The target was a DUF7683 domain-containing protein from Vibrio: MKVCRSITQFSNQTEEYLGEYLLNSFDLPLFQEKFEETDSNDPMYACYPVREIHISFLSSYLDEKIQWDFEKYSYFLEATSI

The starting binder was a nanobody, numbered sequentially along its chain: QVQLVESGGGLVQAGGSLRLSCAASGFTFSIIQMGWYRQAPGKQRELVAAIRGDGATLYADFVEGRFTISRGNAKNTVYLQMNSLSVEDTAVYYCATMVRDADGIYENYWGQGTQVTVSS

The two are predicted to dock like this:
């Protein structure tokens, strides 16, 4: 099964879904390590909150430069089936 | 208080179908994702299917097109239609949701589970 990986964005004020930024690549073992997923068999299909500690790591997997603002927005690593 | 109530589990013969339902209540916050997980004896809990607030869906590889997640007309309800069931699908199935609380913290909430048993 093919999946698409993205960073989804939500408004903290209005709680609305604002869109997503597609990842241009994905390295499961490295993402498991960075997001502290300890089960090496978990494909990371769940929703993972993105925190400030993840920004530097994520930058090489995104074509778009996200203007991160954790005061205004919340972000999640998510997968969807294609 | 947030509550998730699963229903629709039971005993079914291999090749059969079941439809699971999950009703979520007590939310004063937005729902980010709703989904179904399962746990078989001696195994870790694993995601089966999820649906985002925008309607996009995700299925675990083992589903192989046999299950369909959908949202009910009441937006706090999610269903899992399970077809072509096999013994390997025997597990307790849990509904889960991620919500943002009033303090801006994101938390997962879990139901108590519904047993699905597939006989050969």
């Amino acid at each position: 099964m093919k999946v698409c990986r993205s960073i989804t964005q939500f408004s903290n004020q209005t709680e609305e879904y604002l869109g997503e930024y597609l990842l241009n690549s994905f390295d499961l073992p490295l993402f498991q390590e960075k997001f502290e997923e300890t089960d090496s068999n978990d494909p990371m299909y769940a929703c993972y909150p993105v925190r400030e500690i993840h920004i530097s790591f994520l930058s090489s997997y995104l074509d778009e430069k996200i203007q991160w603002d954790f005061e205004k927005y919340s972000y999640f690593l998510e997968a969807t089936s294609i | 208080q947030v509550q998730l109530v699963e229903s629709g589990g039971g005993l079914v013969q291999a090749g059969g179908s079941l439809r699971l339902s999950c009703a979520a209540s007590g939310f004063t916050f937005s729902i980010i994702q709703m989904g179904w997980y399962r746990q078989a004896p001696g195994k870790q809990r694993e995601l089966v299917a999820a649906i985002r607030g925008d309607g996009a869906t995700l299925y675990a590889d083992f589903v192989e097109g046999r299950f369909t997640i959908s949202r009910g007309n009441a937006k706090n309800t999610v269903y899992l239609q399970m077809n072509s069931l096999s013994v390997e699908d025997t597990a307790v199935y849990y509904c889960a949701t991620m919500v943002r609380d009033a303090d801006g913290i994101y938390e997962n909430y879990w139901g108590q589970g519904t047993q699905v048993t597939v006989s050969s």

All structures and effects described here were computed, not measured, and real binding may differ.

The first step made F29→E in CDR1 with L58→F and Y59→L in CDR2, and was predicted to be harmful. In the starting baseline, binder L58 lay against target Y45, A79 and T80, Y59 hydrogen-bonded to target S81 through its backbone, and F29 only grazed target E15. The variant could not be placed reliably, so a poor fit of the larger ring at 58 was only a possibility.

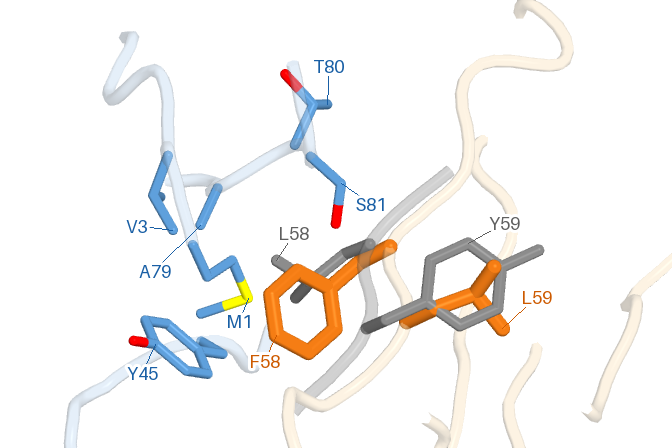
L58→F and Y59→L near target Y45, A79, T80 and S81, with old side chains gray, new ones orange and target residues blue. Here and below, any dashes link polar atoms that lie close in one sampled model; only those that persist from model to model count as bonds in the text.

R52→A, Y59→V and R100→L together were expected to hurt badly. Binder R52 in CDR2 had formed a salt bridge with target E20, hydrogen-bonded to Y17 and rested on E78 and T80. In CDR3, R100 had hydrogen-bonded to target N12. No dependable complex emerged, but neither alanine nor leucine could supply those polar side-chain interactions.

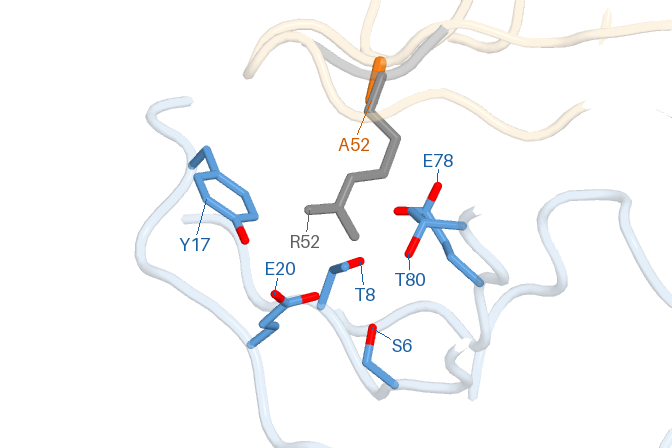
R52→A, overlaid on the baseline pose, near target Y17, E20, E78 and T80.

The next step, F29→V, S30→A and R52→K, was predicted to be damaging. Binder S30 had met target E15 with a backbone hydrogen bond, which alanine could in principle keep. Lysine preserved the charge facing target E20 but lacked arginine's flat, branched hydrogen-bonding tip. Charge alone may have been insufficient, though the variant's placement was uncertain.

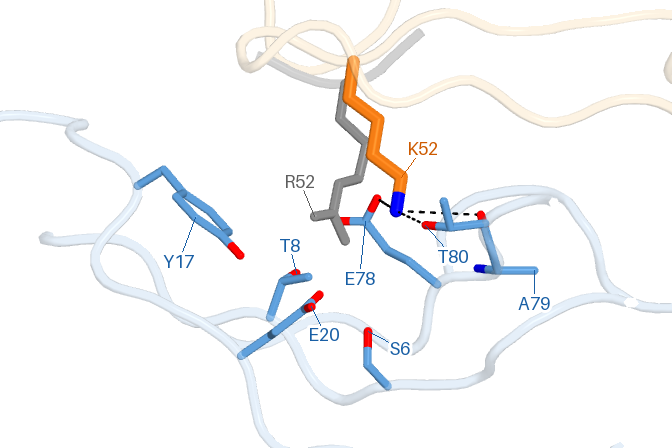
R52→K beside target Y17, E20, E78 and T80.

Combining F29→V, L58→Y and R100→I was predicted to be very harmful. Isoleucine could not reproduce the hydrogen bond to target N12, and tyrosine brought a long, rigid ring to where leucine had fitted against target Y45, A79 and T80. Either could have mattered, and there was no trustworthy structure to distinguish them.

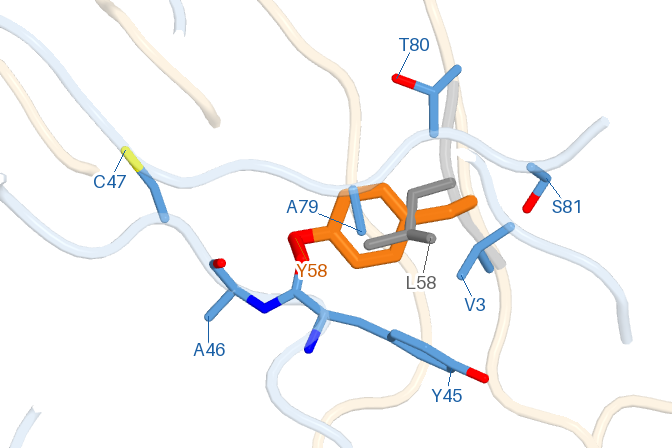
L58→Y among target V3, Y45, A79 and T80.

I32→E, L58→N and Y59→Q were expected to do severe damage. Binder I32 in CDR1 had leaned on the rings of target F10 and F76, so this step put charged or polar groups at both that patch and the one around target Y45. The new contacts were unresolved, but burying such groups without partners is generally costly.

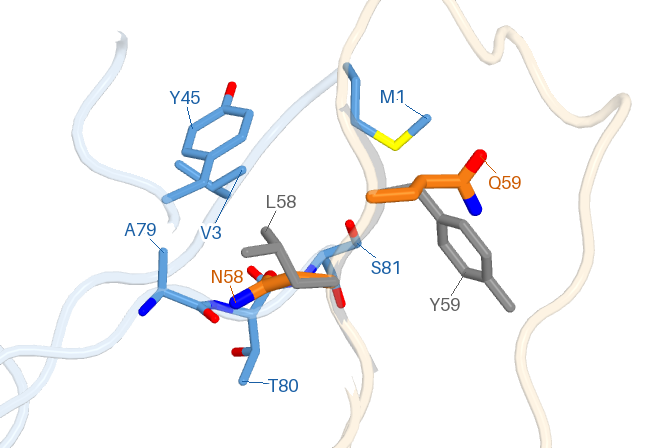
L58→N and Y59→Q, superimposed on the baseline pose, with target Y45, A79, T80 and S81.

The pair F29→P and R52→H was expected to hurt. Histidine, shorter than arginine and mostly neutral, was unlikely to maintain the salt bridge to target E20. Proline may also have bent CDR1 beside the backbone bond from binder S30 to target E15. The model settled on no clear arrangement to test either idea.

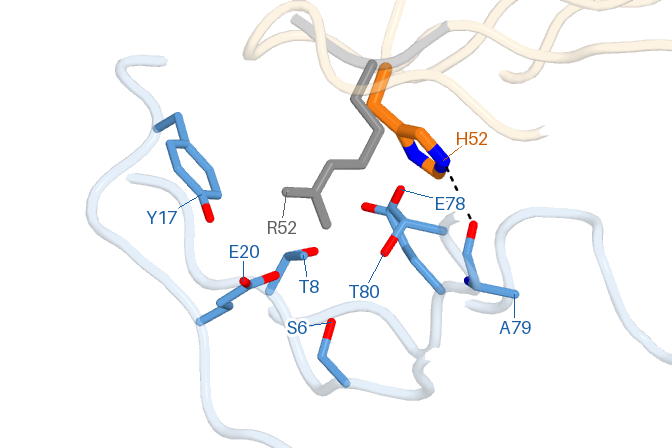
R52→H with target Y17, E20, E78 and T80.

A step confined to CDR2, R52→Y, D54→I and T57→Q, was predicted to be highly damaging. Binder D54 had touched target Y17, and binder T57 had paired backbone to backbone with target S81. Since that bond needed no particular side chain, losing the charge at 52 seemed a likelier cause, although the variant had no reliable binding position.

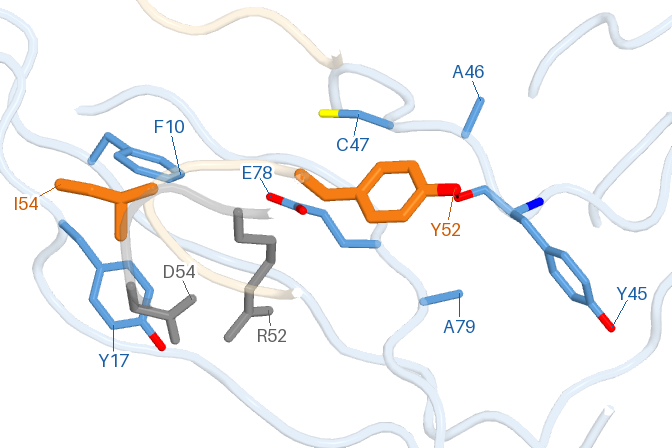
R52→Y and D54→I near target F10, Y17, Y45 and E78.

D54→I was then paired with L58→Y, and the predicted harm was large. This time binder R52 was intact, yet the complex was still ill defined. Tyrosine at 58 had now appeared in two very poor variants, hinting at limited room beside target Y45 and A79, though isoleucine next to target Y17 could also have contributed.

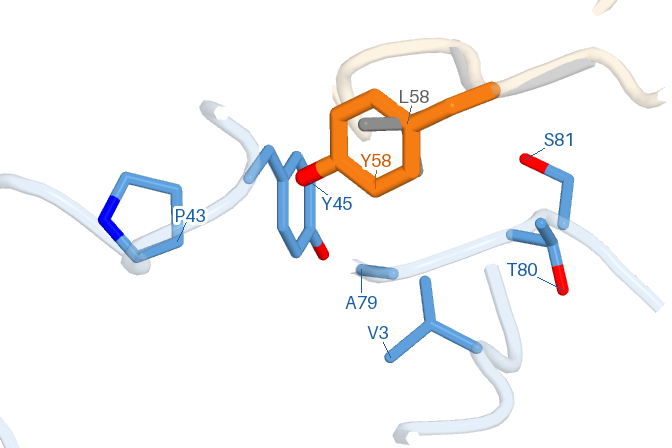
L58→Y, laid onto the baseline pose, beside target V3, P43, Y45 and A79.

S30→T, I32→L and R52→H were predicted to be harmful as a set. The CDR1 mutations were conservative, adding a methyl group near target E15 and shifting a branch against target F10 and F76. Histidine again removed the long cation facing target E20, the most plausible loss in the absence of a dependable structure.

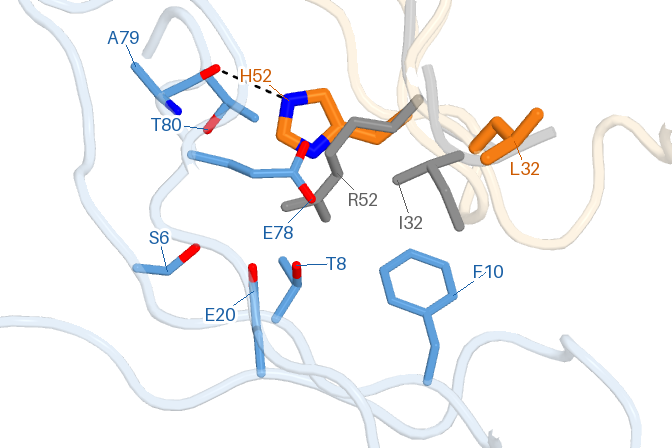
R52→H and I32→L near target F10, E20, E78 and T80.

Q33→Y with L58→Y was expected to hurt greatly. Binder Q33 in CDR1 had sat just within reach of target Y45, A46, C47 and E78, so both new rings were introduced near target Y45. Crowding was a reasonable guess, but their positions could not be established. The starting nanobody remained the baseline.

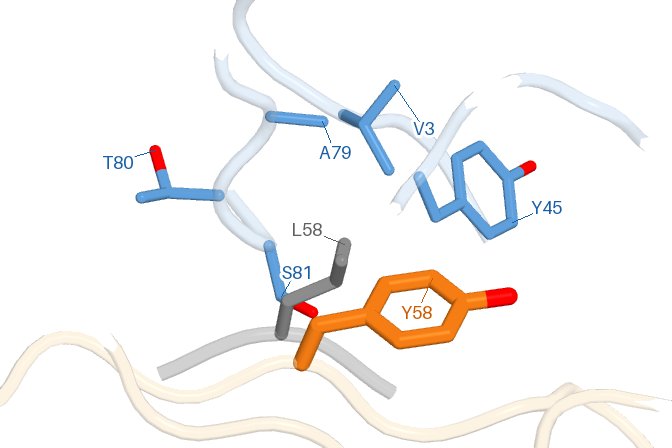
L58→Y with target V3, Y45, A79, T80 and S81.

F29→S, V99→A and Y106→W came next and were predicted to be advantageous. In CDR3, tryptophan kept tyrosine's hydrogen bond to target S74 and its packing on S74 and F76, while also reaching P49. Binder position 29 still only brushed target E15, and 99 made no consistent contact before or after, so the broader ring was the likeliest contributor. Elsewhere, binder R52 gained contact with target T8, and binder R100 a hydrogen bond to target S74. All three mutations entered the baseline.

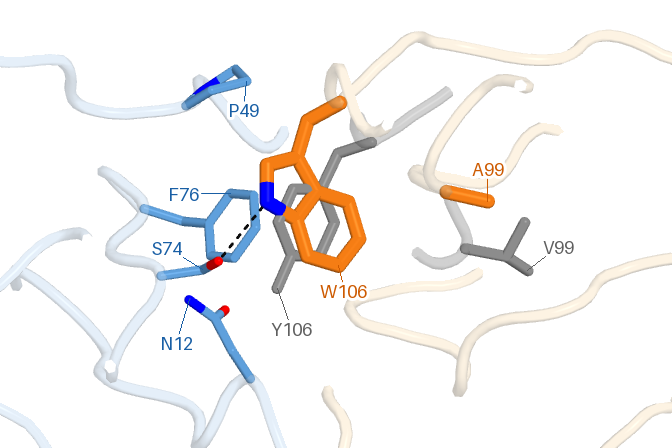
Y106→W and V99→A with target N12, P49, S74 and F76.

On that background, S30→H, R52→V and M98→D were predicted to be severely damaging. Binder M98 in CDR3 had covered target C47, P49 and F76, a nonpolar patch ill suited to aspartate. Valine could not pair with target E20, and histidine removed the serine hydroxyl near target E15. The variant's placement was unreliable, and the baseline stood.

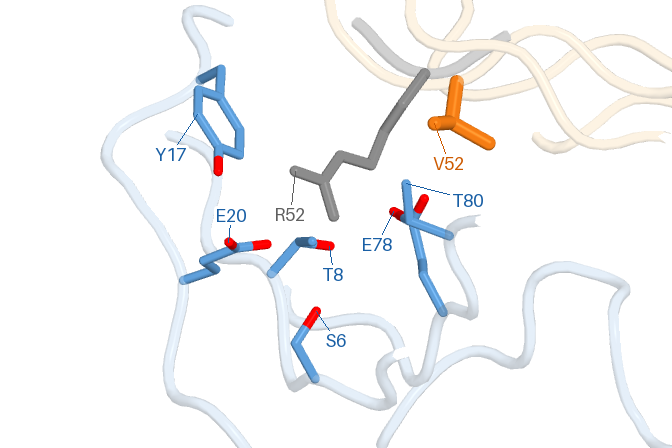
R52→V beside target T8, Y17, E20, E78 and T80.

S29→R and L58→I were expected to help. Where serine had hardly reached target E15, arginine lay against it and formed a salt bridge. Isoleucine retained leucine's contacts with target Y45, A79, T80 and S81 and added V3, suggesting that its earlier branch suited this surface. Binder I32 also reached target C47, while R52 lost its contact with target T8 and its bond to Y17, and R100 its bond to target S74. Either mutation could have driven the gain, and both were carried forward.

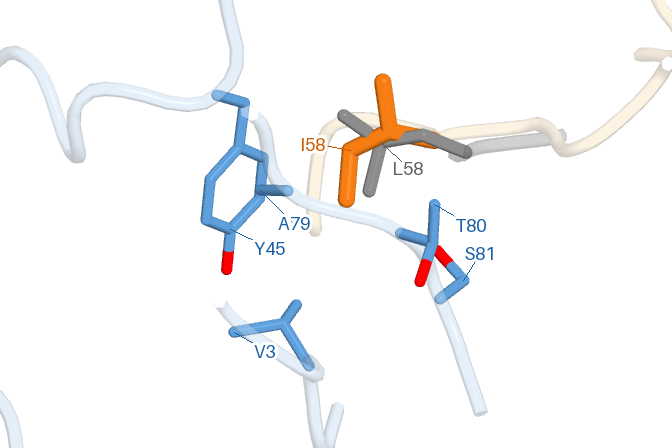
L58→I among target V3, Y45, A79, T80 and S81.

The combination R52→S, I58→T and W106→L was predicted to be very harmful. It shortened the side chain that had paired with target E20, made the one against target V3 and Y45 smaller and more polar, and removed the ring over target S74 and F76. With no credible complex, the damage could not be apportioned, and none was kept.

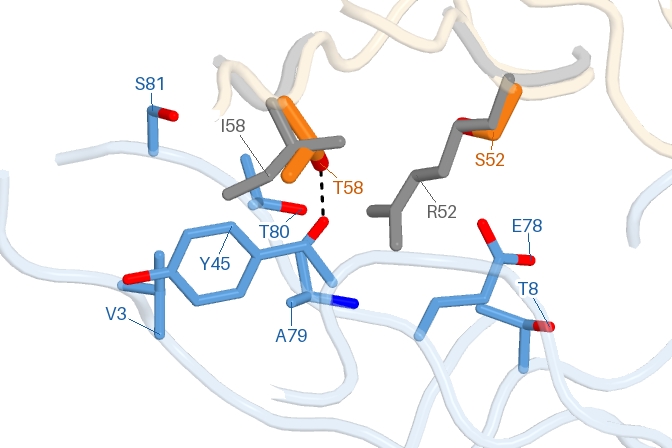
I58→T and R52→S near target V3, Y45, E78 and T80.

D54→V, M98→F and R100→S were predicted to be helpful. In the baseline, binder M98 had packed only against target P49, whereas phenylalanine spanned C47, P49 and F76, plausibly filling that patch better. Valine kept the contact with target Y17 and removed a negative charge near binder R52, which gained a salt bridge to target E78 and a hydrogen bond to T80. Serine gave up the bond to target N12, evidently dispensable here. Binder I32 and Q33 also lost touch with target C47, as did framework Q44 with target D39. The three mutations joined the baseline together.

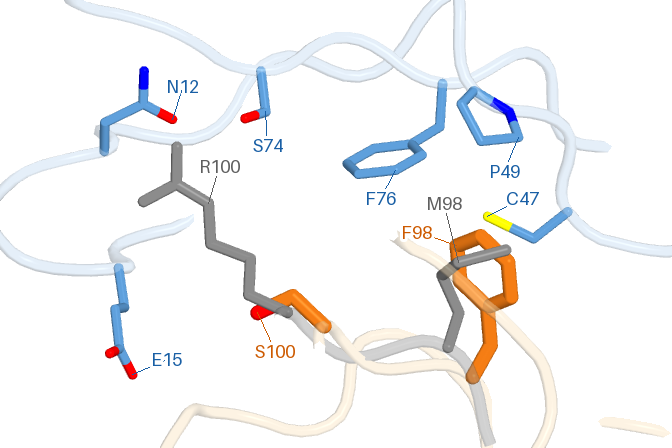
M98→F and R100→S with target N12, C47, P49 and F76.

V54→G with I58→Y was expected to hurt substantially. Glycine left target Y17 almost uncovered. Tyrosine touched target M1 and Y45 but surrendered isoleucine's contacts with V3, A79, T80 and S81, while framework D61 traded its hydrogen bond to target Y45 for one to the backbone of target M1. This suggested that the ring could not sit where the aliphatic residues had, consistent with the earlier aromatic variants at 58. Neither mutation was retained.

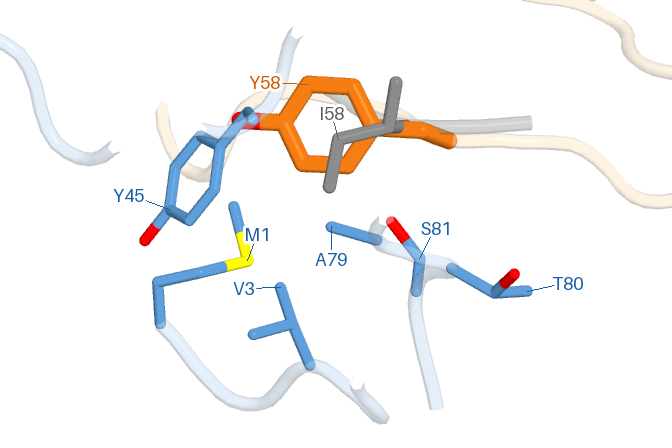
I58→Y near target M1, V3, Y45, A79, T80 and S81.

The reversion F98→M, combined with W106→F, was predicted to be damaging. Methionine held target C47 and P49 but lost F76. Phenylalanine at 106 kept target S74 and F76 and added P49, and binder Q33 regained target C47. The contacts alone did not explain the decline, though smaller side chains may have covered the patch less fully. The baseline was unchanged.

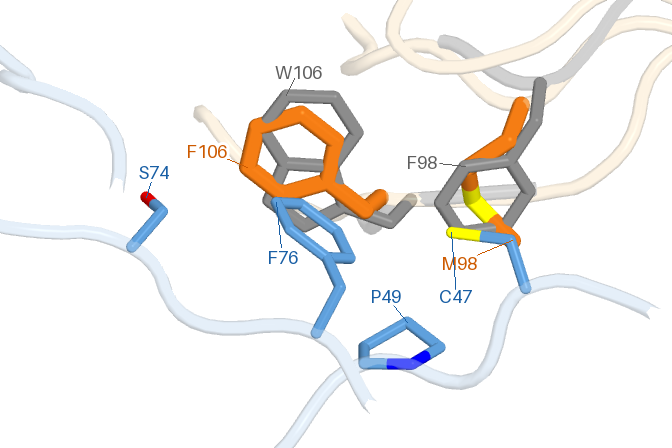
F98→M and W106→F against target C47, P49, S74 and F76.

I32→P, Y59→L and W106→L were expected to be strongly harmful. Proline still met target F10 and F76, and the backbone bond from 59 to target S81 survived, but leucine at 106 kept only target F76 and lost S74. Binder S30 lost a hydrogen bond to target E15, and R52 its salt bridge to target E78, although binder Q33 and Q44 regained target C47 and D39, respectively. The missing ring and a proline-strained CDR1 were both possible causes.

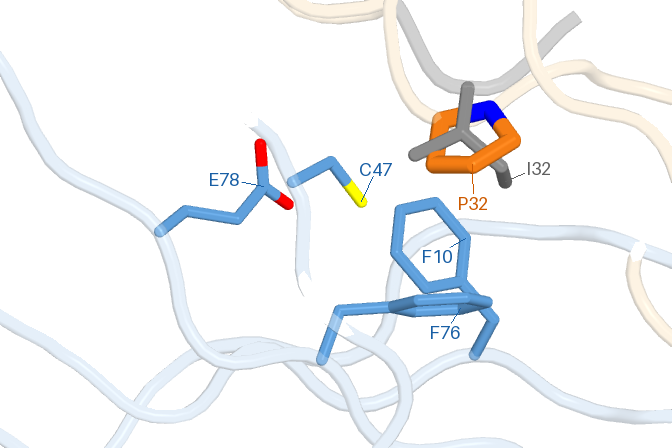
I32→P beside target F10, C47, F76 and E78.

The best design carried F29→R, D54→V, L58→I, M98→F, V99→A, R100→S and Y106→W. It was predicted to be far better than the starting nanobody, and its interface was modelled with confidence.

Its sequence was: QVQLVESGGGLVQAGGSLRLSCAASGFTRSIIQMGWYRQAPGKQRELVAAIRGVGATIYADFVEGRFTISRGNAKNTVYLQMNSLSVEDTAVYYCATFASDADGIWENYWGQGTQVTVSS

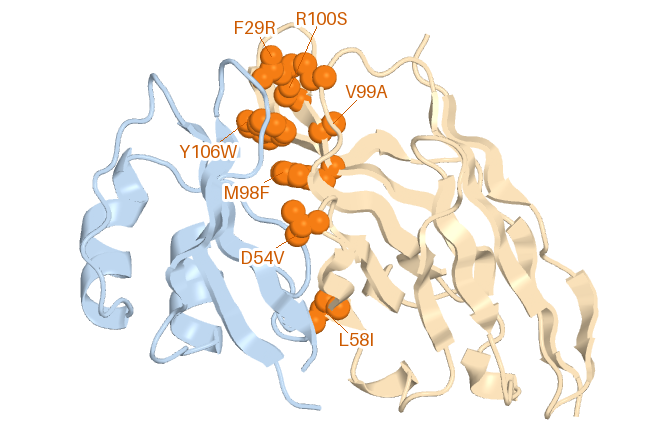
The whole final complex, with the target pale blue, the binder pale orange and side chains that differ from the start shown as orange spheres.

The predictions favored large aromatic residues in CDR3, with F98 over target C47, P49 and F76 and W106 over target S74 and F76. Branched aliphatic residues suited the other nonpolar contacts: I32 against target F10 and F76, V54 against target Y17, and I58 against target V3, Y45 and A79 to S81. Arginines matched the acidic sites, with R52 facing target E20 and E78 and R29 facing target E15. The best design also preserved hydrogen bonds from S30 to target E15 and from the backbone of T57 and Y59 to target S81, along with the contacts of framework L47 and D61 with target Y45. It needed no steady contact from binder positions 99 or 100.

The predictions disfavored every variant that replaced binder R52, even with lysine, or put an aromatic or polar residue at 58. They also went against aspartate at 98, leucine at 106 and each replacement tried for S30, I32 or Y59. Because every step changed several residues, these preferences were inferred from combinations and never established for a single mutation.